This site on a bacterial acetyltransferase poses a mixed chemical problem. Its helices display several acidic side chains, while between them lies an uncharged stretch, running into a loop, that offers small hydrophobic surfaces and exposed backbone. An antibody has to accommodate the charges and fit the uncharged stretch at once.

Target sequence: MNNTKVAETIRLACLEAALEAYENAGISGLCAEGRWECAVQAIRDLNLESILSTPDSAHKDKSDISN

Starting antibody Fv: VH: QVQLPESGPRLVKPSETLSLTCSVSGESVNNVRSSWTWIRQHPGKGLEWIGNIASKGHTYYSPSLKTRLTISIDTSKNQFYLRLNSATAADTAVYYCARKYVRWSRGRPNYFLMDVWGQGTTVTVSS VL: DIVMTQSPLSLPVTPGEPASISCRSSQSVVYRRGITYLDWYLQKPGQSPQLLIYLASNRFSGVPDRFSGSGSGTYFTLKISRVEAEDVGVYYCMQFLVAPRTFGQGTKVEIK

The predicted pose of the binder on its target:
Amino acid sequence: MNNTKVAETIRLACLEAALEAYENAGISGLCAEGRWECAVQAIRDLNLESILSTPDSAHKDKSDISN
Amino acid sequence: QVQLPESGPRLVKPSETLSLTCSVSGESVNNVRSSWTWIRQHPGKGLEWIGNIASKGHTYYSPSLKTRLTISIDTSKNQFYLRLNSATAADTAVYYCARKYVRWSRGRPNYFLMDVWGQGTTVTVSS
Amino acid sequence: DIVMTQSPLSLPVTPGEPASISCRSSQSVVYRRGITYLDWYLQKPGQSPQLLIYLASNRFSGVPDRFSGSGSGTYFTLKISRVEAEDVGVYYCMQFLVAPRTFGQGTKVEIK
């Protein structure tokens, strides 16, 4: 696994985690500041070793993510 | 330990305003990771969500009550409030406050738990 | 509004035997990436509701492992593998994907 592939895998995992946490916090009724804190915390809590061990995760970068 | 006792008048006359207080201890009512909720339970019936308020006064109201309903926060007293204008007999219920709080979990999405409830206070709307 | 329909509404049980409660939603309560916005609560006699299961299948802290939740989409089940006397009360499902947040009608679990 080359450095560019690793970096892209992690970037996409961070984006996915942050966007999902922001949405979840909004559904749960938090203000924008609270949603932001949840998104940042989701990035901090990523298990990077698990992400890099998953064979299919490296190719899931084509998802259309808005927000 | 977070606690949420409800208080307020137990008898309200029709057309008057139903006003309740939830006193929060063990946590700041201004915590951006929490949402403060009112729920009621009519006699012999199930639970009904009324609305909730988040930090900085962001409110979410049940559509059926929205035109009569105000939920507010007082950070200096660490309390949040329910005001329901133009009370009718249909507003007779036990009223609960509850906290919805974000939980962090490594490798999983953040999720929210309505984990703390007040003891409930009965309000009767009657002449 | 998403209507939550519980079955049965009354459930007499013998201690030590299993119990099962169903909850059906009028619309899916599953959102992106399969997250299911459904909780289960127990209201014991004379008490406030307490959280049992969150996000359809996760036991809240301190809830005994005899309780389990399952289901997805519009159909959900709460199971008690062996009912104990302390399990009596009214069980509610609640969805919180869409406002207004809505509860089922409740299932009253009683001994005998």

Numbering is sequential along each chain. All structures here are computed rather than measured, as is every judgment of whether a mutation helps, hurts or preserves binding.

## Mutant 1: light-chain L97M

Leu97 in CDR-L3 only grazes target Ile27. Taken alone, L97M may well weaken predicted binding relative to the starting design, our initial working design. The mutant has no reliable modelled pose, and so marginal a contact does not explain the loss.

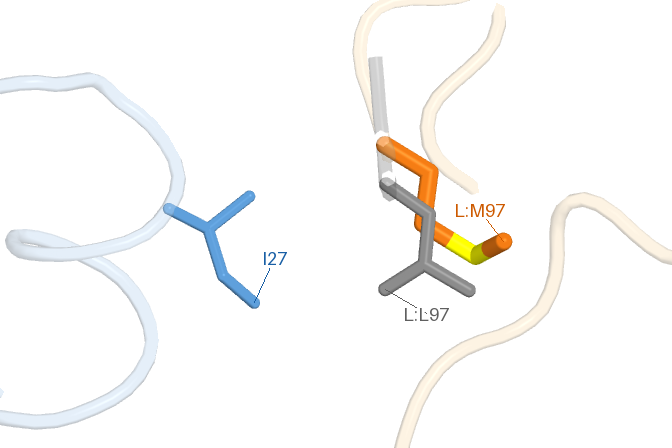
Light-chain L97M beside target Ile27, with the old side chain gray, the new one orange and target residues blue. Only one of the repeated predictions is pictured each time, with dashes for its possible hydrogen bonds; some don't hold up in repeat predictions, and the text doesn't count them.

## Mutant 2: heavy-chain F112I

Phe112 in CDR-H3 lies against target Asn24, Ala25, Ser28, Leu30 and Cys38. Flagging F112I: its predicted binding is probably indistinguishable from the working design's, so it is not kept. Isoleucine just brushes Ser28, and the loop loses hydrogen bonds to target Cys38 and Asp45. New contacts from heavy-chain Val102 and Trp104 may compensate.

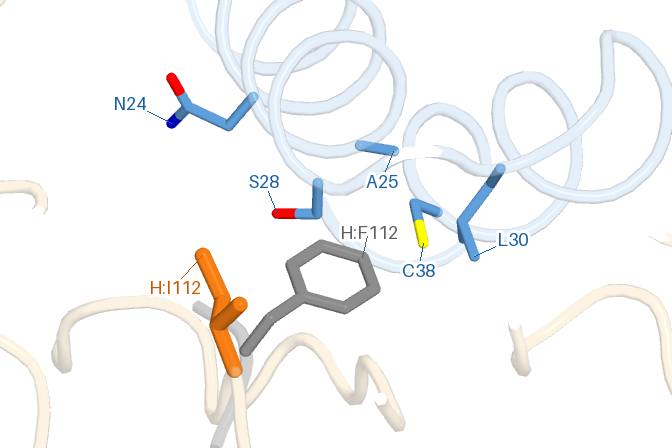
Heavy-chain F112I with target Asn24, Ala25, Ser28, Leu30 and Cys38.

## Mutant 3: heavy-chain V32L/S34Q/Y111Q

Val32 in CDR-H1 nestles against target Cys31, Glu33, Gly34 and Glu37. Ser34 skims target Leu30, and Tyr111 has no lasting contact. Here is the call for this trio: predicted binding is down, and no dependable pose emerges. Leucine may crowd valine's snug spot, but any of the mutations could be responsible.

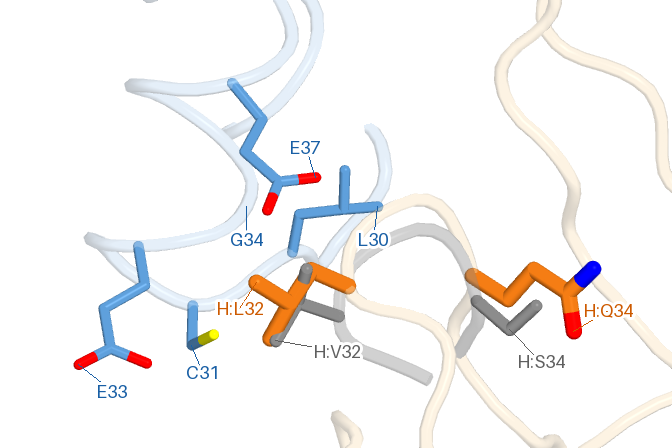
Heavy-chain V32L/S34Q with target Leu30, Cys31, Glu33, Gly34 and Glu37.

## Mutant 4: light-chain F96S/R101I

In CDR-L3, Phe96 lightly touches target Ile27 and Ser28, and Arg101 hydrogen-bonds to the Ile27 backbone. Against the working design, F96S/R101I likely ties on predicted binding and is set aside. Ser96 stays near Ile27, while Ile101 loses contact. Heavy-chain Ser35 and Asn52 pick up hydrogen bonds to the target's Ser28 backbone, perhaps offsetting the loss.

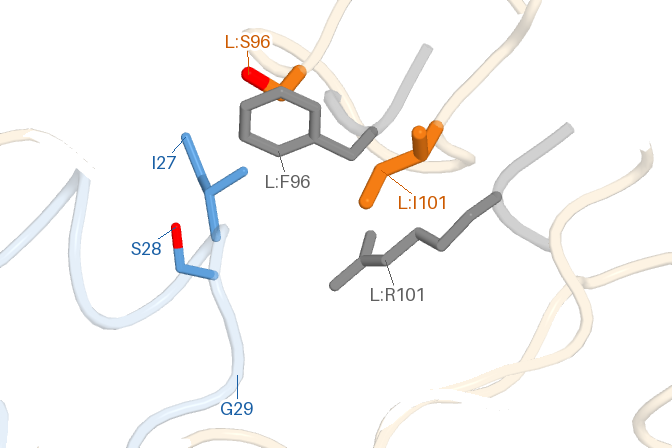
Light-chain F96S/R101I with target Ile27, Ser28 and Gly29.

## Mutant 5: heavy-chain K100Q

Lys100 in CDR-H3 makes glancing contact with target Ser28. By itself, K100Q is predicted to bind about as tightly as the working design, which stays. Glutamine touches Ser28 just as lightly, and light-chain Arg101 shifts its backbone hydrogen bond from target Ile27 to Ser28. The lysine has no salt bridge to the target, which may make its charge dispensable.

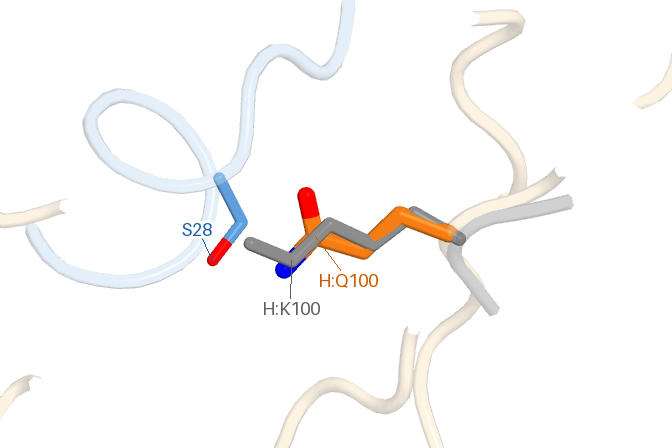
Heavy-chain K100Q beside target Ser28.

## Mutant 6: heavy-chain A54L and light-chain Y37E

Ala54 in CDR-H2 sits against target Leu30 and Cys31. Tyr37 in CDR-L1 hydrogen-bonds to target Asn24 and covers it and Ile27. This pair is expected to be looser than the working design, and it yields no trustworthy pose. Leucine may be too large, and glutamate replaces a ring with negative charge near an acidic helix. The effects cannot be separated.

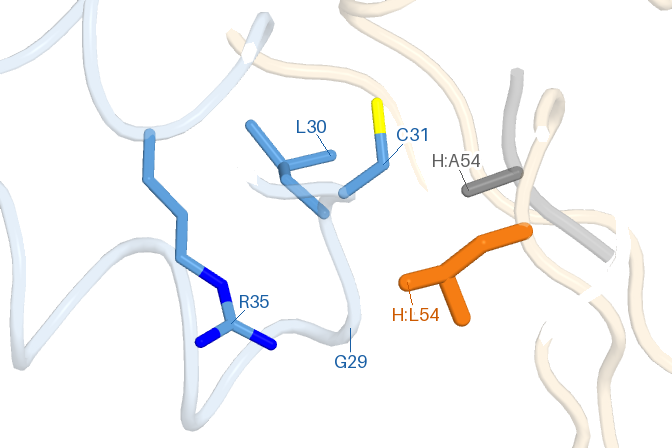
Heavy-chain A54L with target Gly29, Leu30, Cys31 and Arg35.

## Mutant 7: light-chain Y37W

Here only Tyr37 changes, with its hydrogen bond to target Asn24 and its ring over Asn24 and Ile27. The call for Y37W: predicted binding is up, and this becomes the working design.

Tryptophan keeps those interactions, plausibly because its indole can still donate a hydrogen bond while offering more nonpolar surface. Elsewhere, heavy-chain Ser35 engages target Gly29, while CDR-H3 loses hydrogen bonds to target Cys38 and Asp45, so the gain may not be purely local.

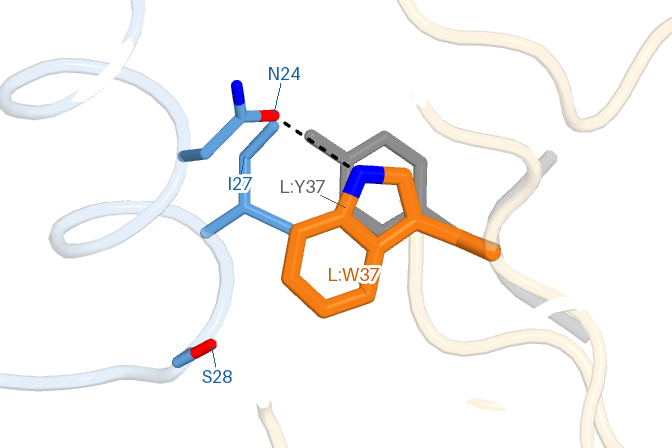
Light-chain Y37W with target Asn24, Ile27 and Ser28.

## Mutant 8: heavy-chain K56L and light-chain W37P

Lys56 in CDR-H2 rests on target Cys31 and forms a salt bridge with Glu33, while Trp37 holds target Asn24 and Ile27. Against the working design, this pair likely loses heavily on predicted binding. No credible pose results. Leucine cannot pair with an acid, and proline has neither an aromatic face nor a hydrogen-bond donor, so either could be costly.

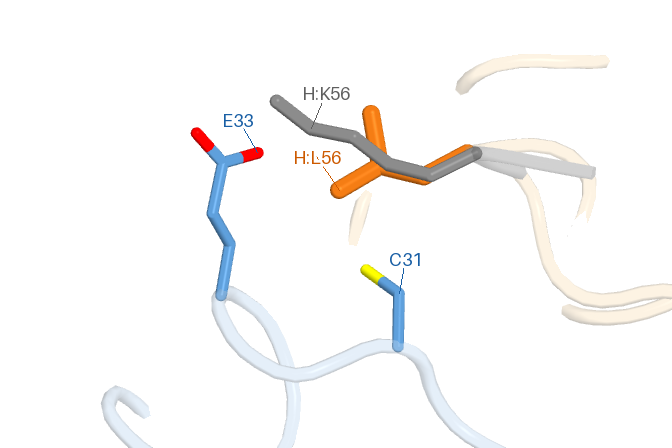
Heavy-chain K56L, laid onto the earlier design's pose, with target Cys31 and Glu33.

## Mutant 9: heavy-chain S34K/R106S and light-chain F96G

Ser34 and Arg106 graze target Leu30 and Asp45, respectively, and Phe96 now leans on target Ile27 and Ser28. This mutant may well bind less tightly than the working design, by the prediction. The heavy-chain replacements remain peripheral, Gly96 scarcely reaches Ile27, and heavy-chain Ser35 lets go of target Gly29. Lost packing could contribute, though serine at 96 was tolerated in an earlier combination.

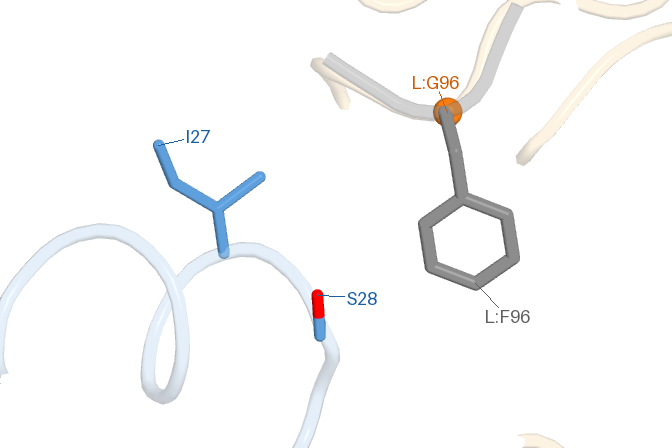
Light-chain F96G with target Ile27 and Ser28.

## Mutant 10: heavy-chain N52S

Asn52 in CDR-H2 sits at the fringe of target Ser28 and Gly29. Flagging N52S: predicted binding is probably unchanged, and the working design stands. The shorter serine makes no steady contact, and heavy-chain Ser35 moves its backbone hydrogen bond from target Gly29 to Ser28. The asparagine apparently contributes little.

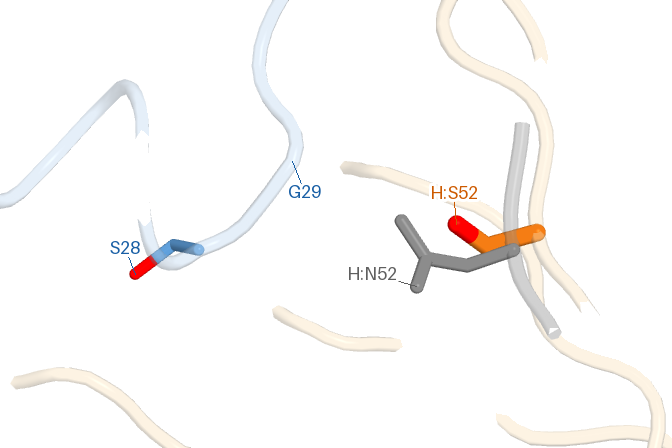
Heavy-chain N52S with target Ser28 and Gly29.

## Mutant 11: heavy-chain A54F

Ala54 presents only a methyl group to target Leu30 and Cys31. The call for A54F: predicted binding is sharply down, with no convincing pose. The target loop probably approaches too closely to admit a ring, which also fits the loss when leucine was tried here alongside another mutation.

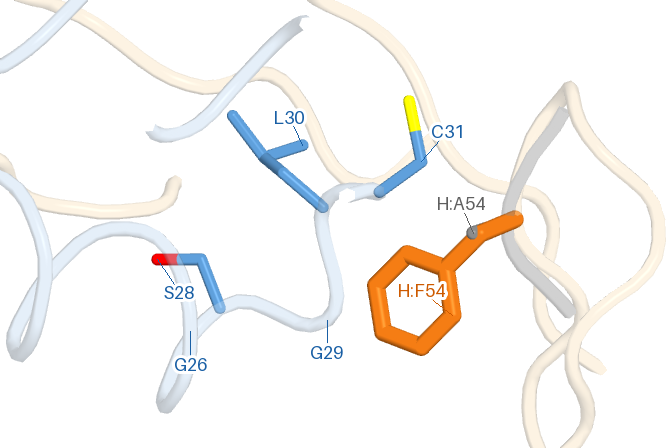
Heavy-chain A54F, laid onto the earlier design's pose, with target Gly26, Ser28, Gly29, Leu30 and Cys31.

## Mutant 12: heavy-chain W104F

Trp104 in CDR-H3 lies across target Cys38 and Gln41. Against the working design, W104F likely ties on predicted binding and is not adopted here. Phenylalanine covers the same residues, suggesting that the smaller ring suffices, although light-chain Trp37 loses its hydrogen bond to target Asn24.

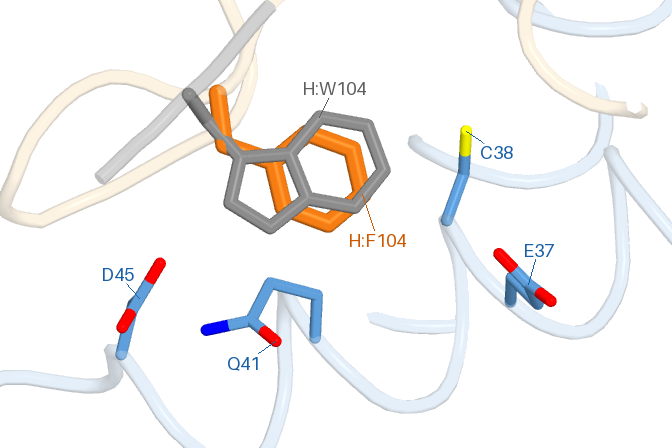
Heavy-chain W104F with target Glu37, Cys38, Gln41 and Asp45.

## Mutant 13: heavy-chain Y60L/F112Y

Tyr60 in CDR-H2 touches target Gly29 and hydrogen-bonds to Arg35, while Phe112 now rests mainly on target Asn24. Together, Y60L/F112Y may well tighten predicted binding, and both enter the working design.

Leu60 has no steady contact, but heavy-chain His58 takes over bonding to target Arg35 and settles against Cys31. Tyr112 stays on Asn24. The gain may come from this rearrangement, and neither mutation can be credited alone.

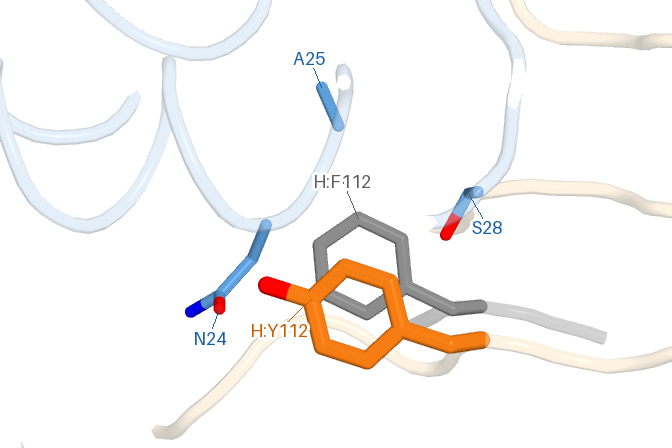
Heavy-chain F112Y with target Asn24, Ala25 and Ser28.

## Mutant 14: light-chain F96R

Phe96 sits against target Ile27 and Ser28. Flagging F96R: it is predicted to be far looser than the working design. Arginine hardly touches either residue, and heavy-chain Ser35 loses its hold on target Ser28 and Gly29, although heavy-chain Tyr112 gains contacts. Since serine was tolerated here in combination, the likelier problem is a long, charged side chain in an uncharged patch, more than the missing ring.

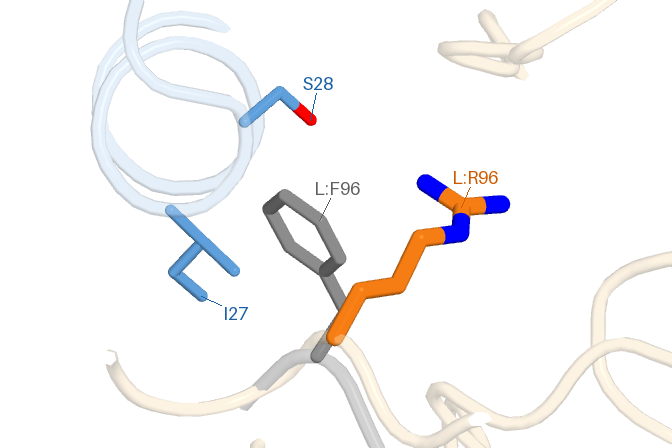
Light-chain F96R with target Ile27 and Ser28.

## Mutant 15: heavy-chain R33F/W104F and light-chain Y31S

Heavy-chain Arg33, initially salt-bridged to target Glu37, now only skims it and Leu30. Trp104 covers target Cys38 and Gln41, and Tyr31 lies against target Glu23 and Ile27. The call for this trio: predicted binding is up, and it becomes the working design.

Phe33 settles onto Glu37 and Cys38, Phe104 keeps the tryptophan's partners, and Ser31 makes only faint contact. Heavy-chain Gly107 regains its backbone hydrogen bond with target Asp45, and heavy-chain Tyr112 bonds to target Asn24. Replacing a loosely engaged arginine with a well-seated ring is a plausible benefit, as W104F alone was neutral earlier, but R33F is never separated from Y31S.

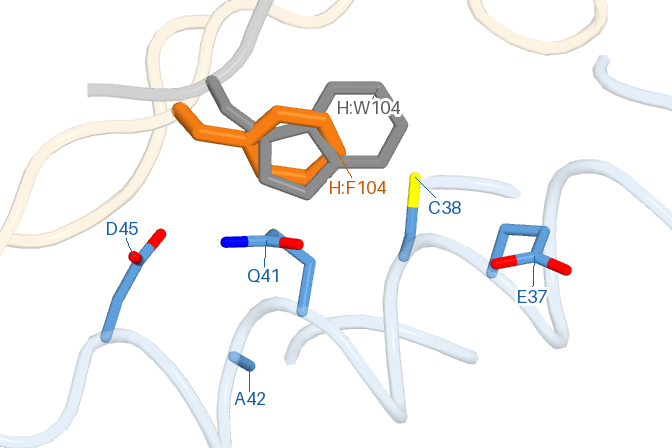
Heavy-chain W104F with target Glu37, Cys38, Gln41, Ala42 and Asp45.

## Mutant 16: heavy-chain S35V and light-chain R33N

Ser35 in CDR-H1 touches target Gly29. Light-chain Arg33 in CDR-L1 forms salt bridges with target Glu16 and Glu23 and stretches along Leu19 and Glu20. Against the working design, this pair likely loses on predicted binding. Val35 contacts Gly29 and Leu30, while Asn33 hydrogen-bonds to target Asn24 and leaves the acids behind. The lost charge pairing is the natural suspect, though valine may contribute.

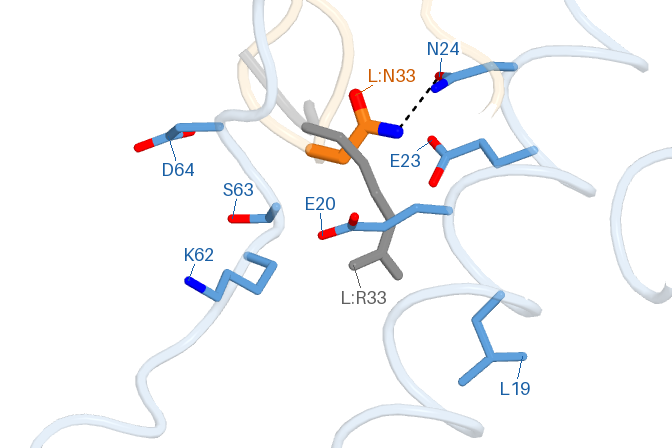
Light-chain R33N with target Leu19, Glu20, Glu23 and Asn24.

## Mutant 17: heavy-chain H58K/R106P

His58 rests against target Cys31, and Arg106 brushes target Asp45. H58K/R106P may well match the working design in predicted binding, and it is not carried forward. Lys58 draws back from Cys31 while Pro106 sits more closely against Asp45, so a small loss and gain may cancel.

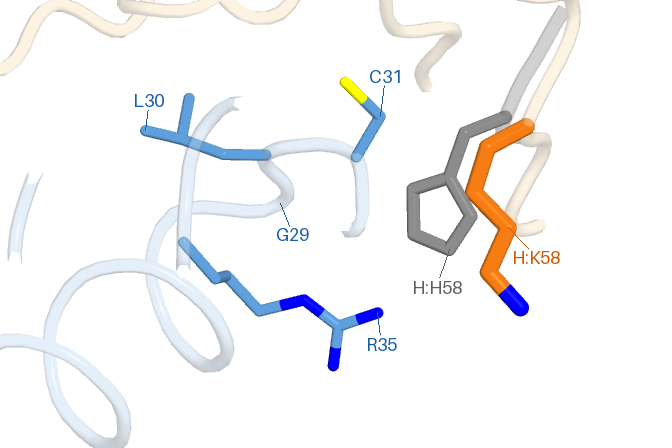
Heavy-chain H58K with target Gly29, Leu30, Cys31 and Arg35.

## Mutant 18: heavy-chain V102T/R106G

Val102 in CDR-H3 fits against target Leu30 and Cys38, with Arg106 still at the edge of target Asp45. Flagging V102T/R106G: predicted binding is probably looser, so the working design stays. Both new residues make only light contact, and heavy-chain Gly107 loses its hydrogen bond to Asp45. Threonine brings a hydroxyl to a hydrophobic spot, and glycine may loosen the loop. Either could explain the drop.

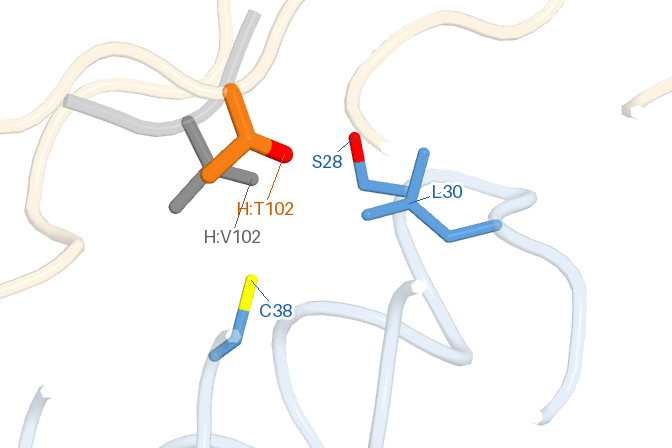
Heavy-chain V102T with target Ser28, Leu30 and Cys38.

## What this target wants

The best design is mutant 15, which carries heavy-chain R33F/Y60L/W104F/F112Y and light-chain Y31S/Y37W. It is predicted to bind far better than the start, with moderate confidence in the modelled interface.

Final sequence: VH: QVQLPESGPRLVKPSETLSLTCSVSGESVNNVFSSWTWIRQHPGKGLEWIGNIASKGHTLYSPSLKTRLTISIDTSKNQFYLRLNSATAADTAVYYCARKYVRFSRGRPNYYLMDVWGQGTTVTVSS VL: DIVMTQSPLSLPVTPGEPASISCRSSQSVVSRRGITWLDWYLQKPGQSPQLLIYLASNRFSGVPDRFSGSGSGTYFTLKISRVEAEDVGVYYCMQFLVAPRTFGQGTKVEIK

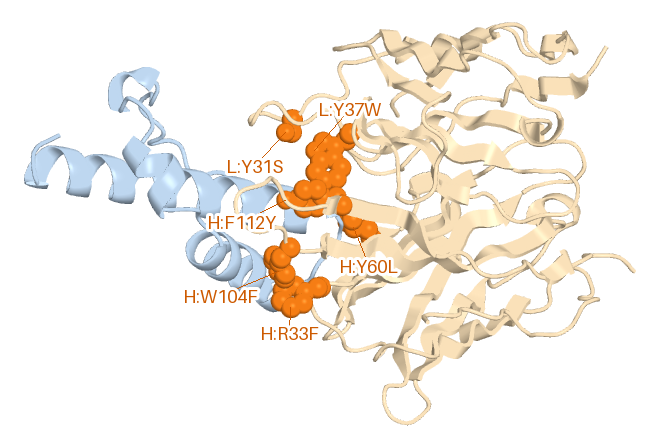
The final complex, with the target pale blue, the binder pale orange and side chains that differ from the start as orange spheres.

The predictions favor aromatic and nonpolar side chains over the uncharged center. Tryptophan at light-chain 37, covering target Asn24 and Ile27, is the only improvement traced to a single mutation. Heavy-chain Phe33, Val102 and Phe104 gather around target Cys38, and heavy-chain Tyr112 bonds to target Asn24, though isoleucine was tolerated at 112. Along target Leu30 and Cys31, compact residues appear to suit: alanine at heavy-chain 54 and, less certainly, valine at heavy-chain 32.

Positive charge seems most useful where it meets an acid directly, as light-chain Arg33 does with target Glu16 and Glu23, and heavy-chain Lys56 with target Glu33. Both were only replaced in combinations, so their importance is inferred. Heavy-chain 52 and 100 look more forgiving.

The clearest things to avoid, by these predictions, are bulk at heavy-chain 54 and arginine at light-chain 96. Methionine at light-chain 97 also fares poorly, and the combination mutants argue against glutamate or proline at light-chain 37 and threonine at heavy-chain 102.